The target is ribosome-binding factor A from Gammaproteobacteria, a protein that helps the small ribosomal subunit mature. The site spans several strands, one side of a helix and nearby loops, and the binder is a nanobody. Every structure here is predicted, and every verdict on binding is computed from those structures rather than measured.

Target sequence: MPRDYPRTRRVGEQIQRELAMLVREQIKDPRLGMTTVSAVQVSRDFSHAKVYVTVLGEPEVQRQSLQVLRRAAGFLRHELGRRMLIRTVPELHFVYDESIERGSRLSDLIEQAVTEDKARHRD

Starting nanobody: QLQLVESGGGLVQPGGSLRLSCEASGFTVGSYNMYWYRQAPGKQRELVAFINQVGDTLYADSVKGRFTISRDNAKNTVYLQMNSLRPEDTAIYYCVTKEYGYEGAVSYWGKGTPVTVSS

This is the structural model for those sequences.
Amino acid sequence: MPRDYPRTRRVGEQIQRELAMLVREQIKDPRLGMTTVSAVQVSRDFSHAKVYVTVLGEPEVQRQSLQVLRRAAGFLRHELGRRMLIRTVPELHFVYDESIERGSRLSDLIEQAVTEDKARHRD
Amino acid sequence: QLQLVESGGGLVQPGGSLRLSCEASGFTVGSYNMYWYRQAPGKQRELVAFINQVGDTLYADSVKGRFTISRDNAKNTVYLQMNSLRPEDTAIYYCVTKEYGYEGAVSYWGKGTPVTVSS
């Protein structure tokens, strides 16, 4: 899909860099698993930021890590404001970086033709 | 369009090393998150290694200290250096990237490169 707004993309990328450092340096909760910020997508009006996170481990570790980040969202937003010097800091919404199995158009077609996973084929 | 082509897989003895390559087209590897996943026969796919656009890396516990993800922006290529290989590392290894939007994310997968570690 074509990109919509270069400015939201640039702000999102900057937030991603700052959040990656803040989560690594400032979040000391032992329930936070092996976690990193995968991407930050900012709404068109810059009021909200969807923060995709990748968490390694069992589903319970993933769930607890997400809860830790969500509880820290206000703190992290405050720290972003100090680092970025932007007029309005978006509200942070943490979500799993869930794998969408059928992202590649060519891979989907080849897999349908070649593999024994035809019982799991979707139309 | 985004395309990923893996290479460098093969048959290796336990304790050996391999370097996997993933050549990308349609985007710049330095601007995207890059992932290595693997899938052993009869098992679910698992994330092995991850590198984001700012250089942060993440490794599964099972490979930490043995595998290293890196990239070469001039060649638009991501690498997975695999050292001290074990039979349980036998799998098809996939290079993956994701395209993120506010409404969701779409994953792009290569075809995979098989790695066999024979005992």

Residues are numbered sequentially along each chain, without an antibody numbering scheme. At the start, the binder's CDR2 meets target Q16, R17 and R24 on the helix, along with M34, T36 and L56. Its CDR3 lies across the strands around target Q41, K50 and Y52 and reaches D97. This design is the first running best.

Step 1. Is the variant with Y to F at position 100, in CDR3, going to bind the target worse?

Prediction: No, about equally. Removing the hydroxyl costs a hydrogen bond to target D97, but in a shifted pose the ring still rests against S38, A39, Y52 and D97, and the backbone bonds to Q41. The hydroxyl appears dispensable. The starting design stays.

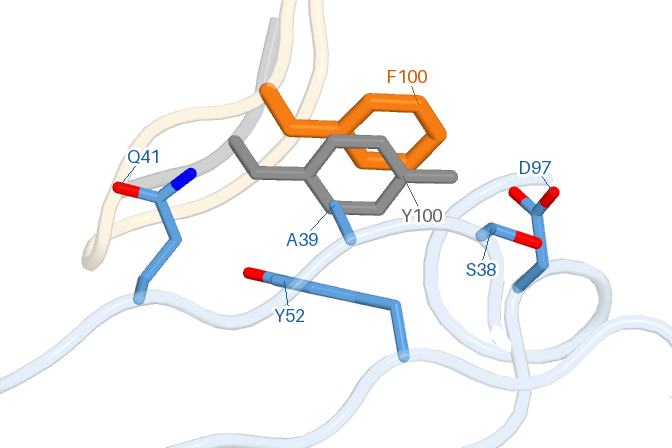
Y to F at position 100, with the old side chain gray, the new one orange, and target S38, A39, Q41, Y52 and D97 blue. Each close-up shows one of several predicted models, with close polar atoms joined by dashes; the text follows the consensus of the predictions, so the two can differ.

Step 2. Does V to L at position 54, in CDR2, together with Y to F at position 100, push affinity up or down?

Prediction: Up, and both substitutions are carried forward. Valine touches target R17, while the longer leucine reaches Q16 too. The pose shifts, with F100 against target A39, Q41 and Y52, binder Y37 meeting target I100, and binder N52 bonding to the backbone of target V37. Since F100 alone changes little, the leucine probably makes the difference.

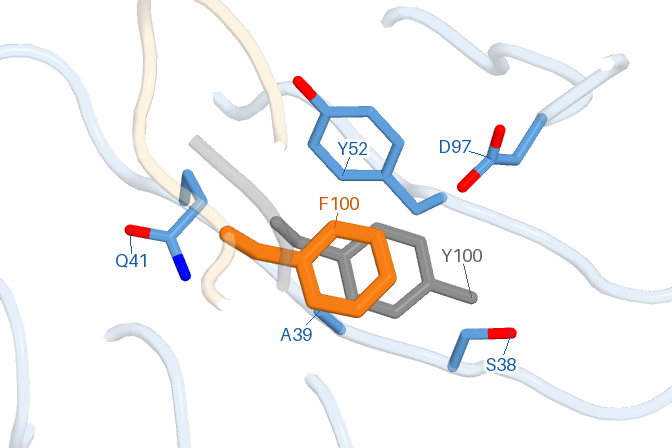
Y to F at position 100, beside target S38, A39, Q41, Y52 and D97.

Step 3. Would Y to D at position 108, in CDR3, be preferred over the running best?

Prediction: Yes, it binds better and is kept. The tyrosine has no lasting target contact, whereas aspartate forms a salt bridge with target R102, a charge pairing that plausibly explains the gain. As the pose adjusts, binder R45 pairs with target E101 and binder K98 gains contacts with target D97 and S99, though binder Y37 leaves I100.

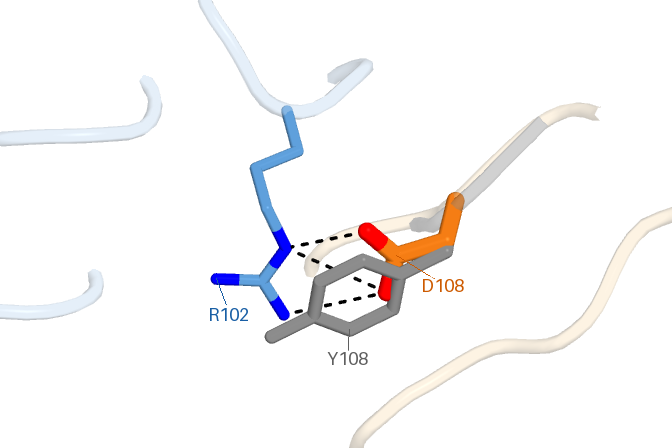
Y to D at position 108 near target R102, with the old binder laid onto the new pose.

Step 4. Will Y to R at position 102 plus S to A at position 107, both in CDR3, weaken binding?

Prediction: Yes, greatly. In the running best, binder Y102 lies against target Q41, V42, S43 and K50. Binder S107 hydrogen-bonds to target S99 and pairs its backbone with those of I100 and R102. The variant has no reliable pose, so losing the ring, the hydroxyl or both could be responsible.

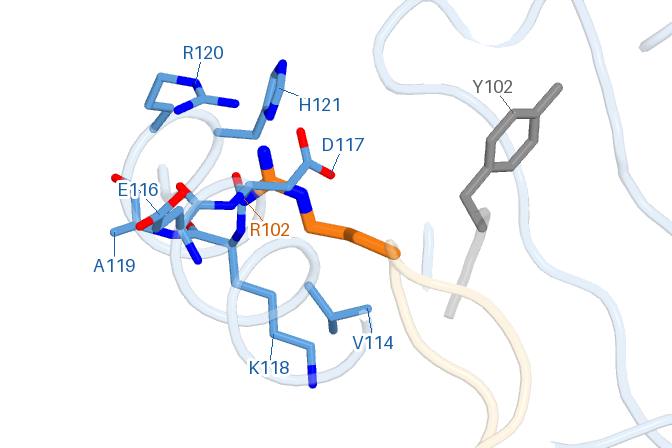
Y to R at position 102, overlaid on the earlier pose, with target V114 and E116 through H121.

Step 5. Which way does V to D at position 106, in CDR3, move affinity?

Prediction: Far down. Valine sits against target R102, so an acid might seem a natural partner, yet the variant cannot be placed with confidence. Perhaps close packing here strips water from the carboxylate without offering a well-aligned salt bridge.

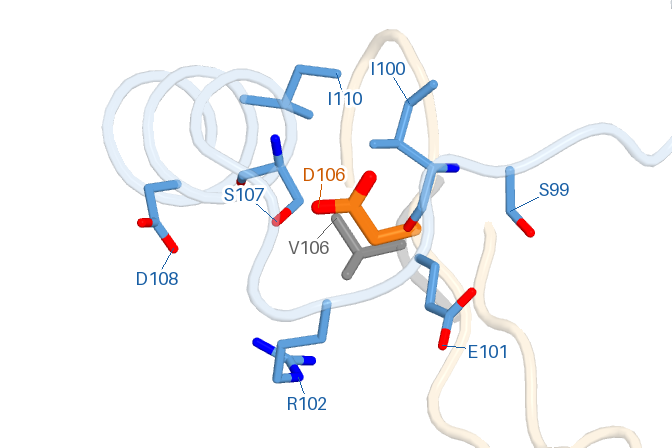
V to D at position 106, overlaid on the earlier pose, with target residues including S99 through R102.

Step 6. Would E to G at position 103 with S to R at position 107, both in CDR3, beat the running best?

Prediction: No, the running best binds far better. Binder E103 only grazes target K50 and Y52, but glycine may loosen the loop, and arginine may not fit where serine meets target S99. Without a trustworthy pose, neither explanation is settled.

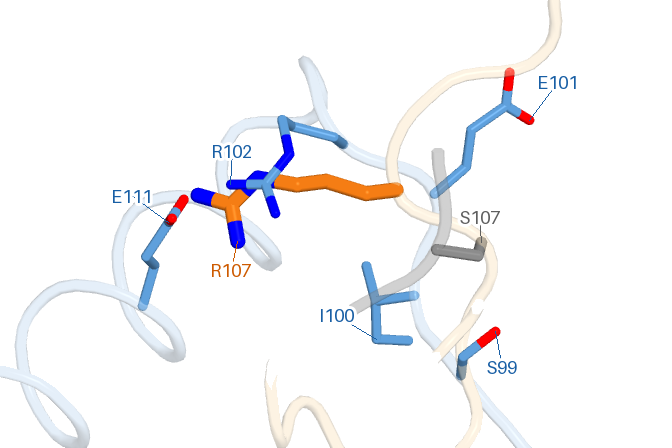
S to R at position 107, overlaid on the earlier pose, with target S99 through R102 and E111.

Step 7. Is S to H at position 107, on its own, going to make binding worse?

Prediction: Yes, much worse, and no dependable pose emerges. Replacing this serine is enough to do the damage. A ring probably cannot reproduce its bond to target S99 while letting the two backbones stay close.

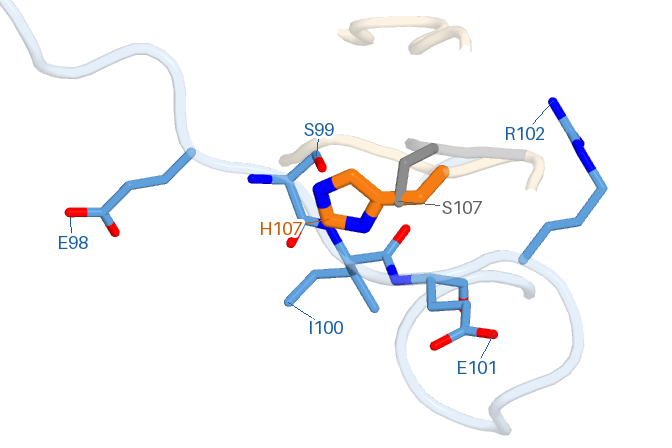
S to H at position 107, overlaid on the earlier pose, with target E98 through R102.

Step 8. Do F to L at position 50, in CDR2, and G to T at position 101, in CDR3, raise or lower affinity?

Prediction: They raise it greatly, and both join the running best. Leucine keeps the phenylalanine's contact with target T36 and trades S38 for T54. Threonine retains glycine's backbone bond to target Y52. Binder N52 gains a bond to T36, while binder Y35 leaves target D97. Leucine may fit the strands better and threonine may stiffen the loop, but their contributions cannot be separated.

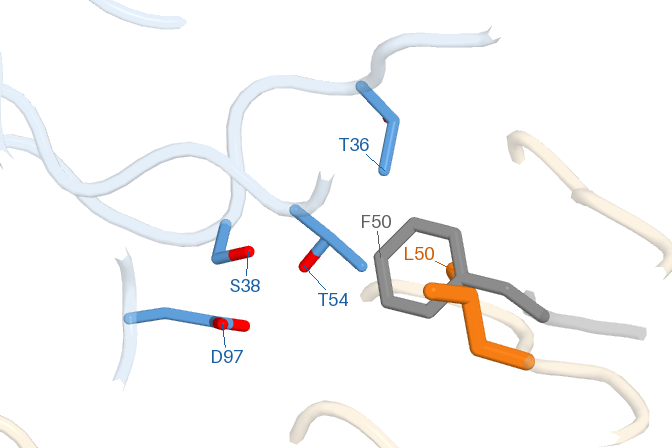
F to L at position 50, beside target T36, S38, T54 and D97.

Step 9. Would you favor N to H at position 52, in CDR2, plus F to L at position 100 over the running best?

Prediction: The running best binds far better. Histidine exchanges asparagine's bonds to target T36 and V37 for contacts with Q16 and S38. Leucine keeps the backbone bond to target Q41 but no longer packs against it. Binder L50, Q53 and K98 also lose contacts, suggesting a wider disturbance from either substitution or both.

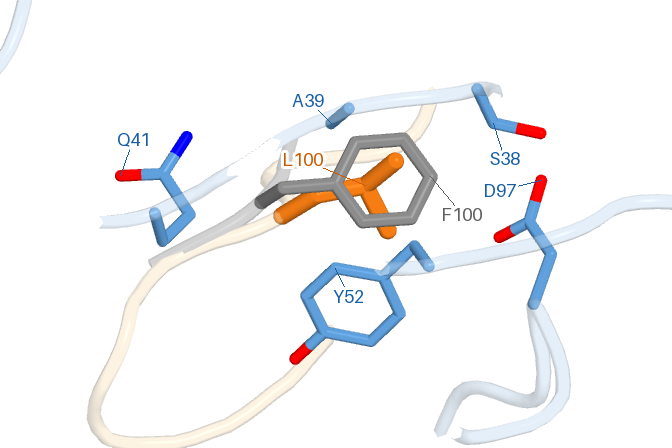
F to L at position 100, beside target S38, A39, Q41, Y52 and D97.

Step 10. Will L to Q at position 54 with K to H at position 98, in CDR3, bind worse?

Prediction: Yes, far worse, with no convincing pose. Glutamine puts a polar group where leucine meets target Q16 and R17. Histidine, shorter and mostly neutral, is unlikely to preserve lysine's salt bridge with target D97. Either could matter.

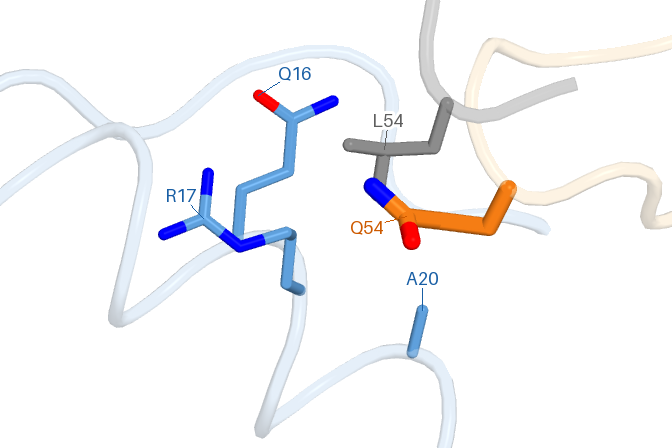
L to Q at position 54, with target Q16, R17 and A20.

Step 11. Does L to F at position 58, in CDR2, send affinity up or down?

Prediction: Down. Leucine touches target M34, T35, T36 and L56, while phenylalanine keeps only T36. Binder L50 loses T36, and binder N52 loses its bonds to T36 and V37. The rigid ring seems to fit this patch less well than a branched chain.

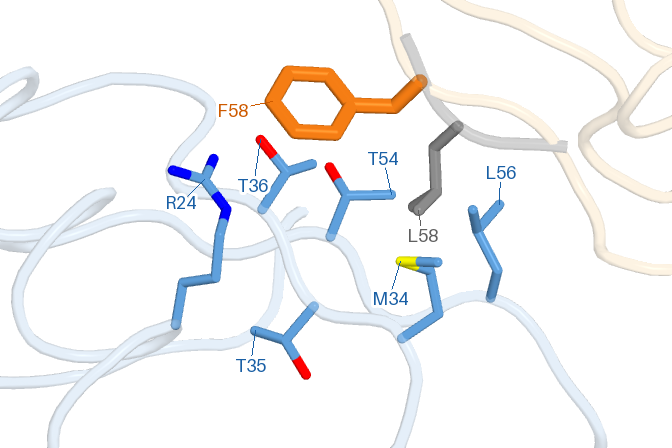
L to F at position 58, with target R24, M34, T35, T36, T54 and L56.

Step 12. Would S to Y at position 107 be preferred for engaging the target?

Prediction: No, the running best binds much better. Tyrosine rests on target G103 in a shifted pose, giving up serine's bonds to S99, I100 and R102. The salt bridge from binder R45 to target E101 is among the other losses. Bulk here likely pries the backbones apart.

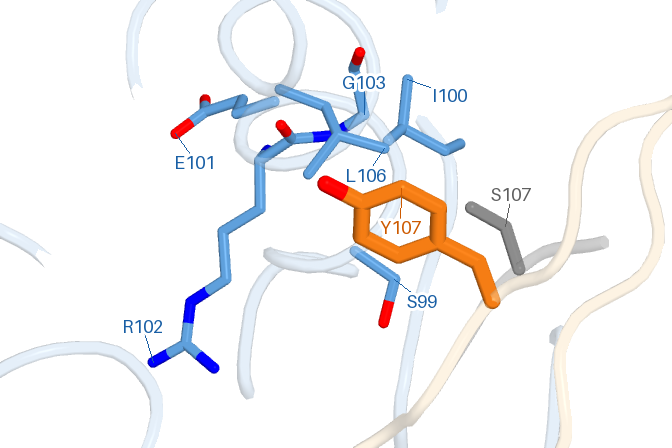
S to Y at position 107, with target S99 through G103 and L106.

Step 13. Is the variant with V to Y at position 106 going to bind worse?

Prediction: No, about equally, so valine stays. Tyrosine keeps the contact with target R102 and adds I100, to no clear benefit. Set beside aspartate, this suggests that the position accepts bulk more readily than negative charge.

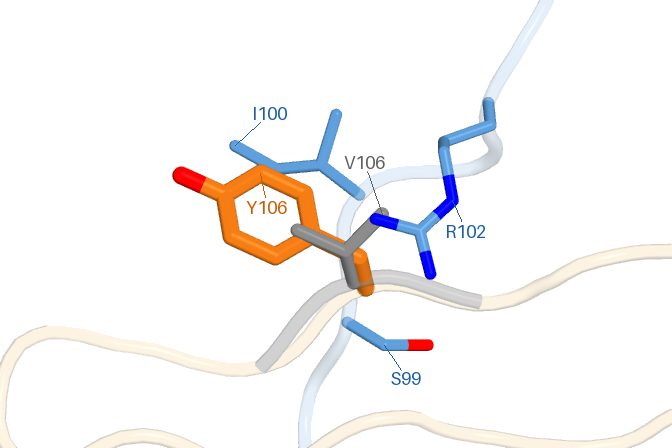
V to Y at position 106, with target S99, I100 and R102.

Step 14. Where do S to N at position 107 and D to E at position 108 take affinity?

Prediction: Sharply down. In a shifted pose, asparagine only brushes target S99 and I100, and glutamate fails to hold R102 despite keeping the charge. Salt bridges from binder R45 and E99 disappear too. Both side chains grow only slightly, so exact geometry probably matters, though neither can be blamed alone.

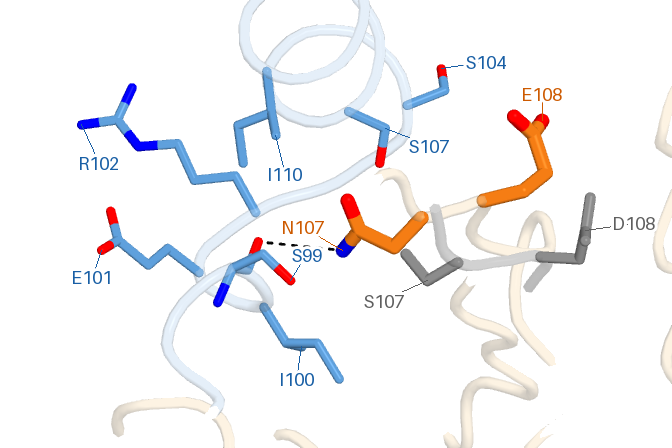
S to N at position 107 and D to E at position 108, with target residues including S99 through R102.

Step 15. Would Q to S at position 53, in CDR2, with S to K at position 107 improve on the running best?

Prediction: No, the running best binds far better. Serine may be too short to keep glutamine's bond to target Q16, and lysine removes the hydroxyl beside target S99. The pose is too uncertain to confirm either, but the result matches every other variant at position 107.

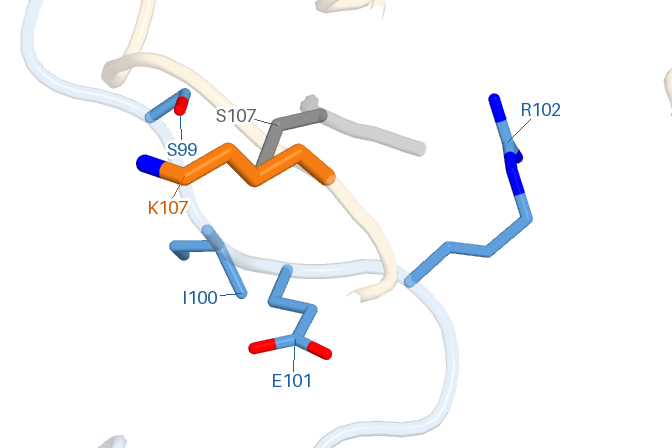
S to K at position 107, overlaid on the earlier pose, with target S99 through R102.

The best design overall comes from step 8 and is predicted to bind far better than the start. It carries L50, L54, F100, T101 and D108, and its interface is modelled with confidence.

Final nanobody: QLQLVESGGGLVQPGGSLRLSCEASGFTVGSYNMYWYRQAPGKQRELVALINQLGDTLYADSVKGRFTISRDNAKNTVYLQMNSLRPEDTAIYYCVTKEFTYEGAVSDWGKGTPVTVSS

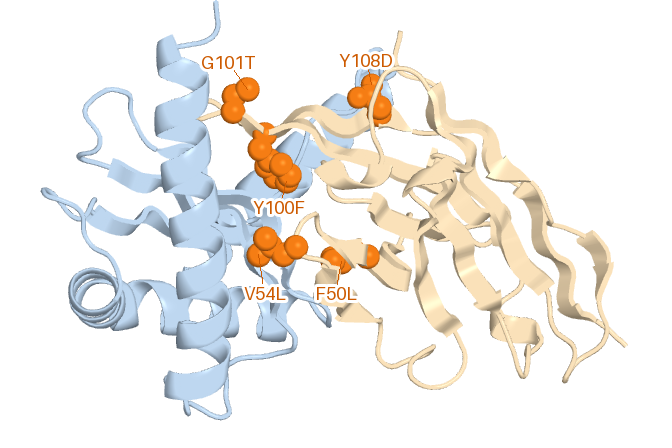
The final complex, with the target pale blue, the binder pale orange, and side chains that differ from the start as orange spheres.

The predictions favor a binder that follows the target's D97 to R102 loop closely. That means a small, hydrogen-bonding serine at binder position 107, with matching charges around it: binder K98 and R45 for target D97 and E101, and binder E99 and D108 for target R102. Across the strands, the favored designs keep aromatic rings at binder positions 100 and 102 and asparagine at 52, and combine L50 with T101. Leucine suits position 54 against the helix and position 58 against target M34 and L56. The predictions argue against replacing S107, placing an acid at 106 or putting a ring at 58.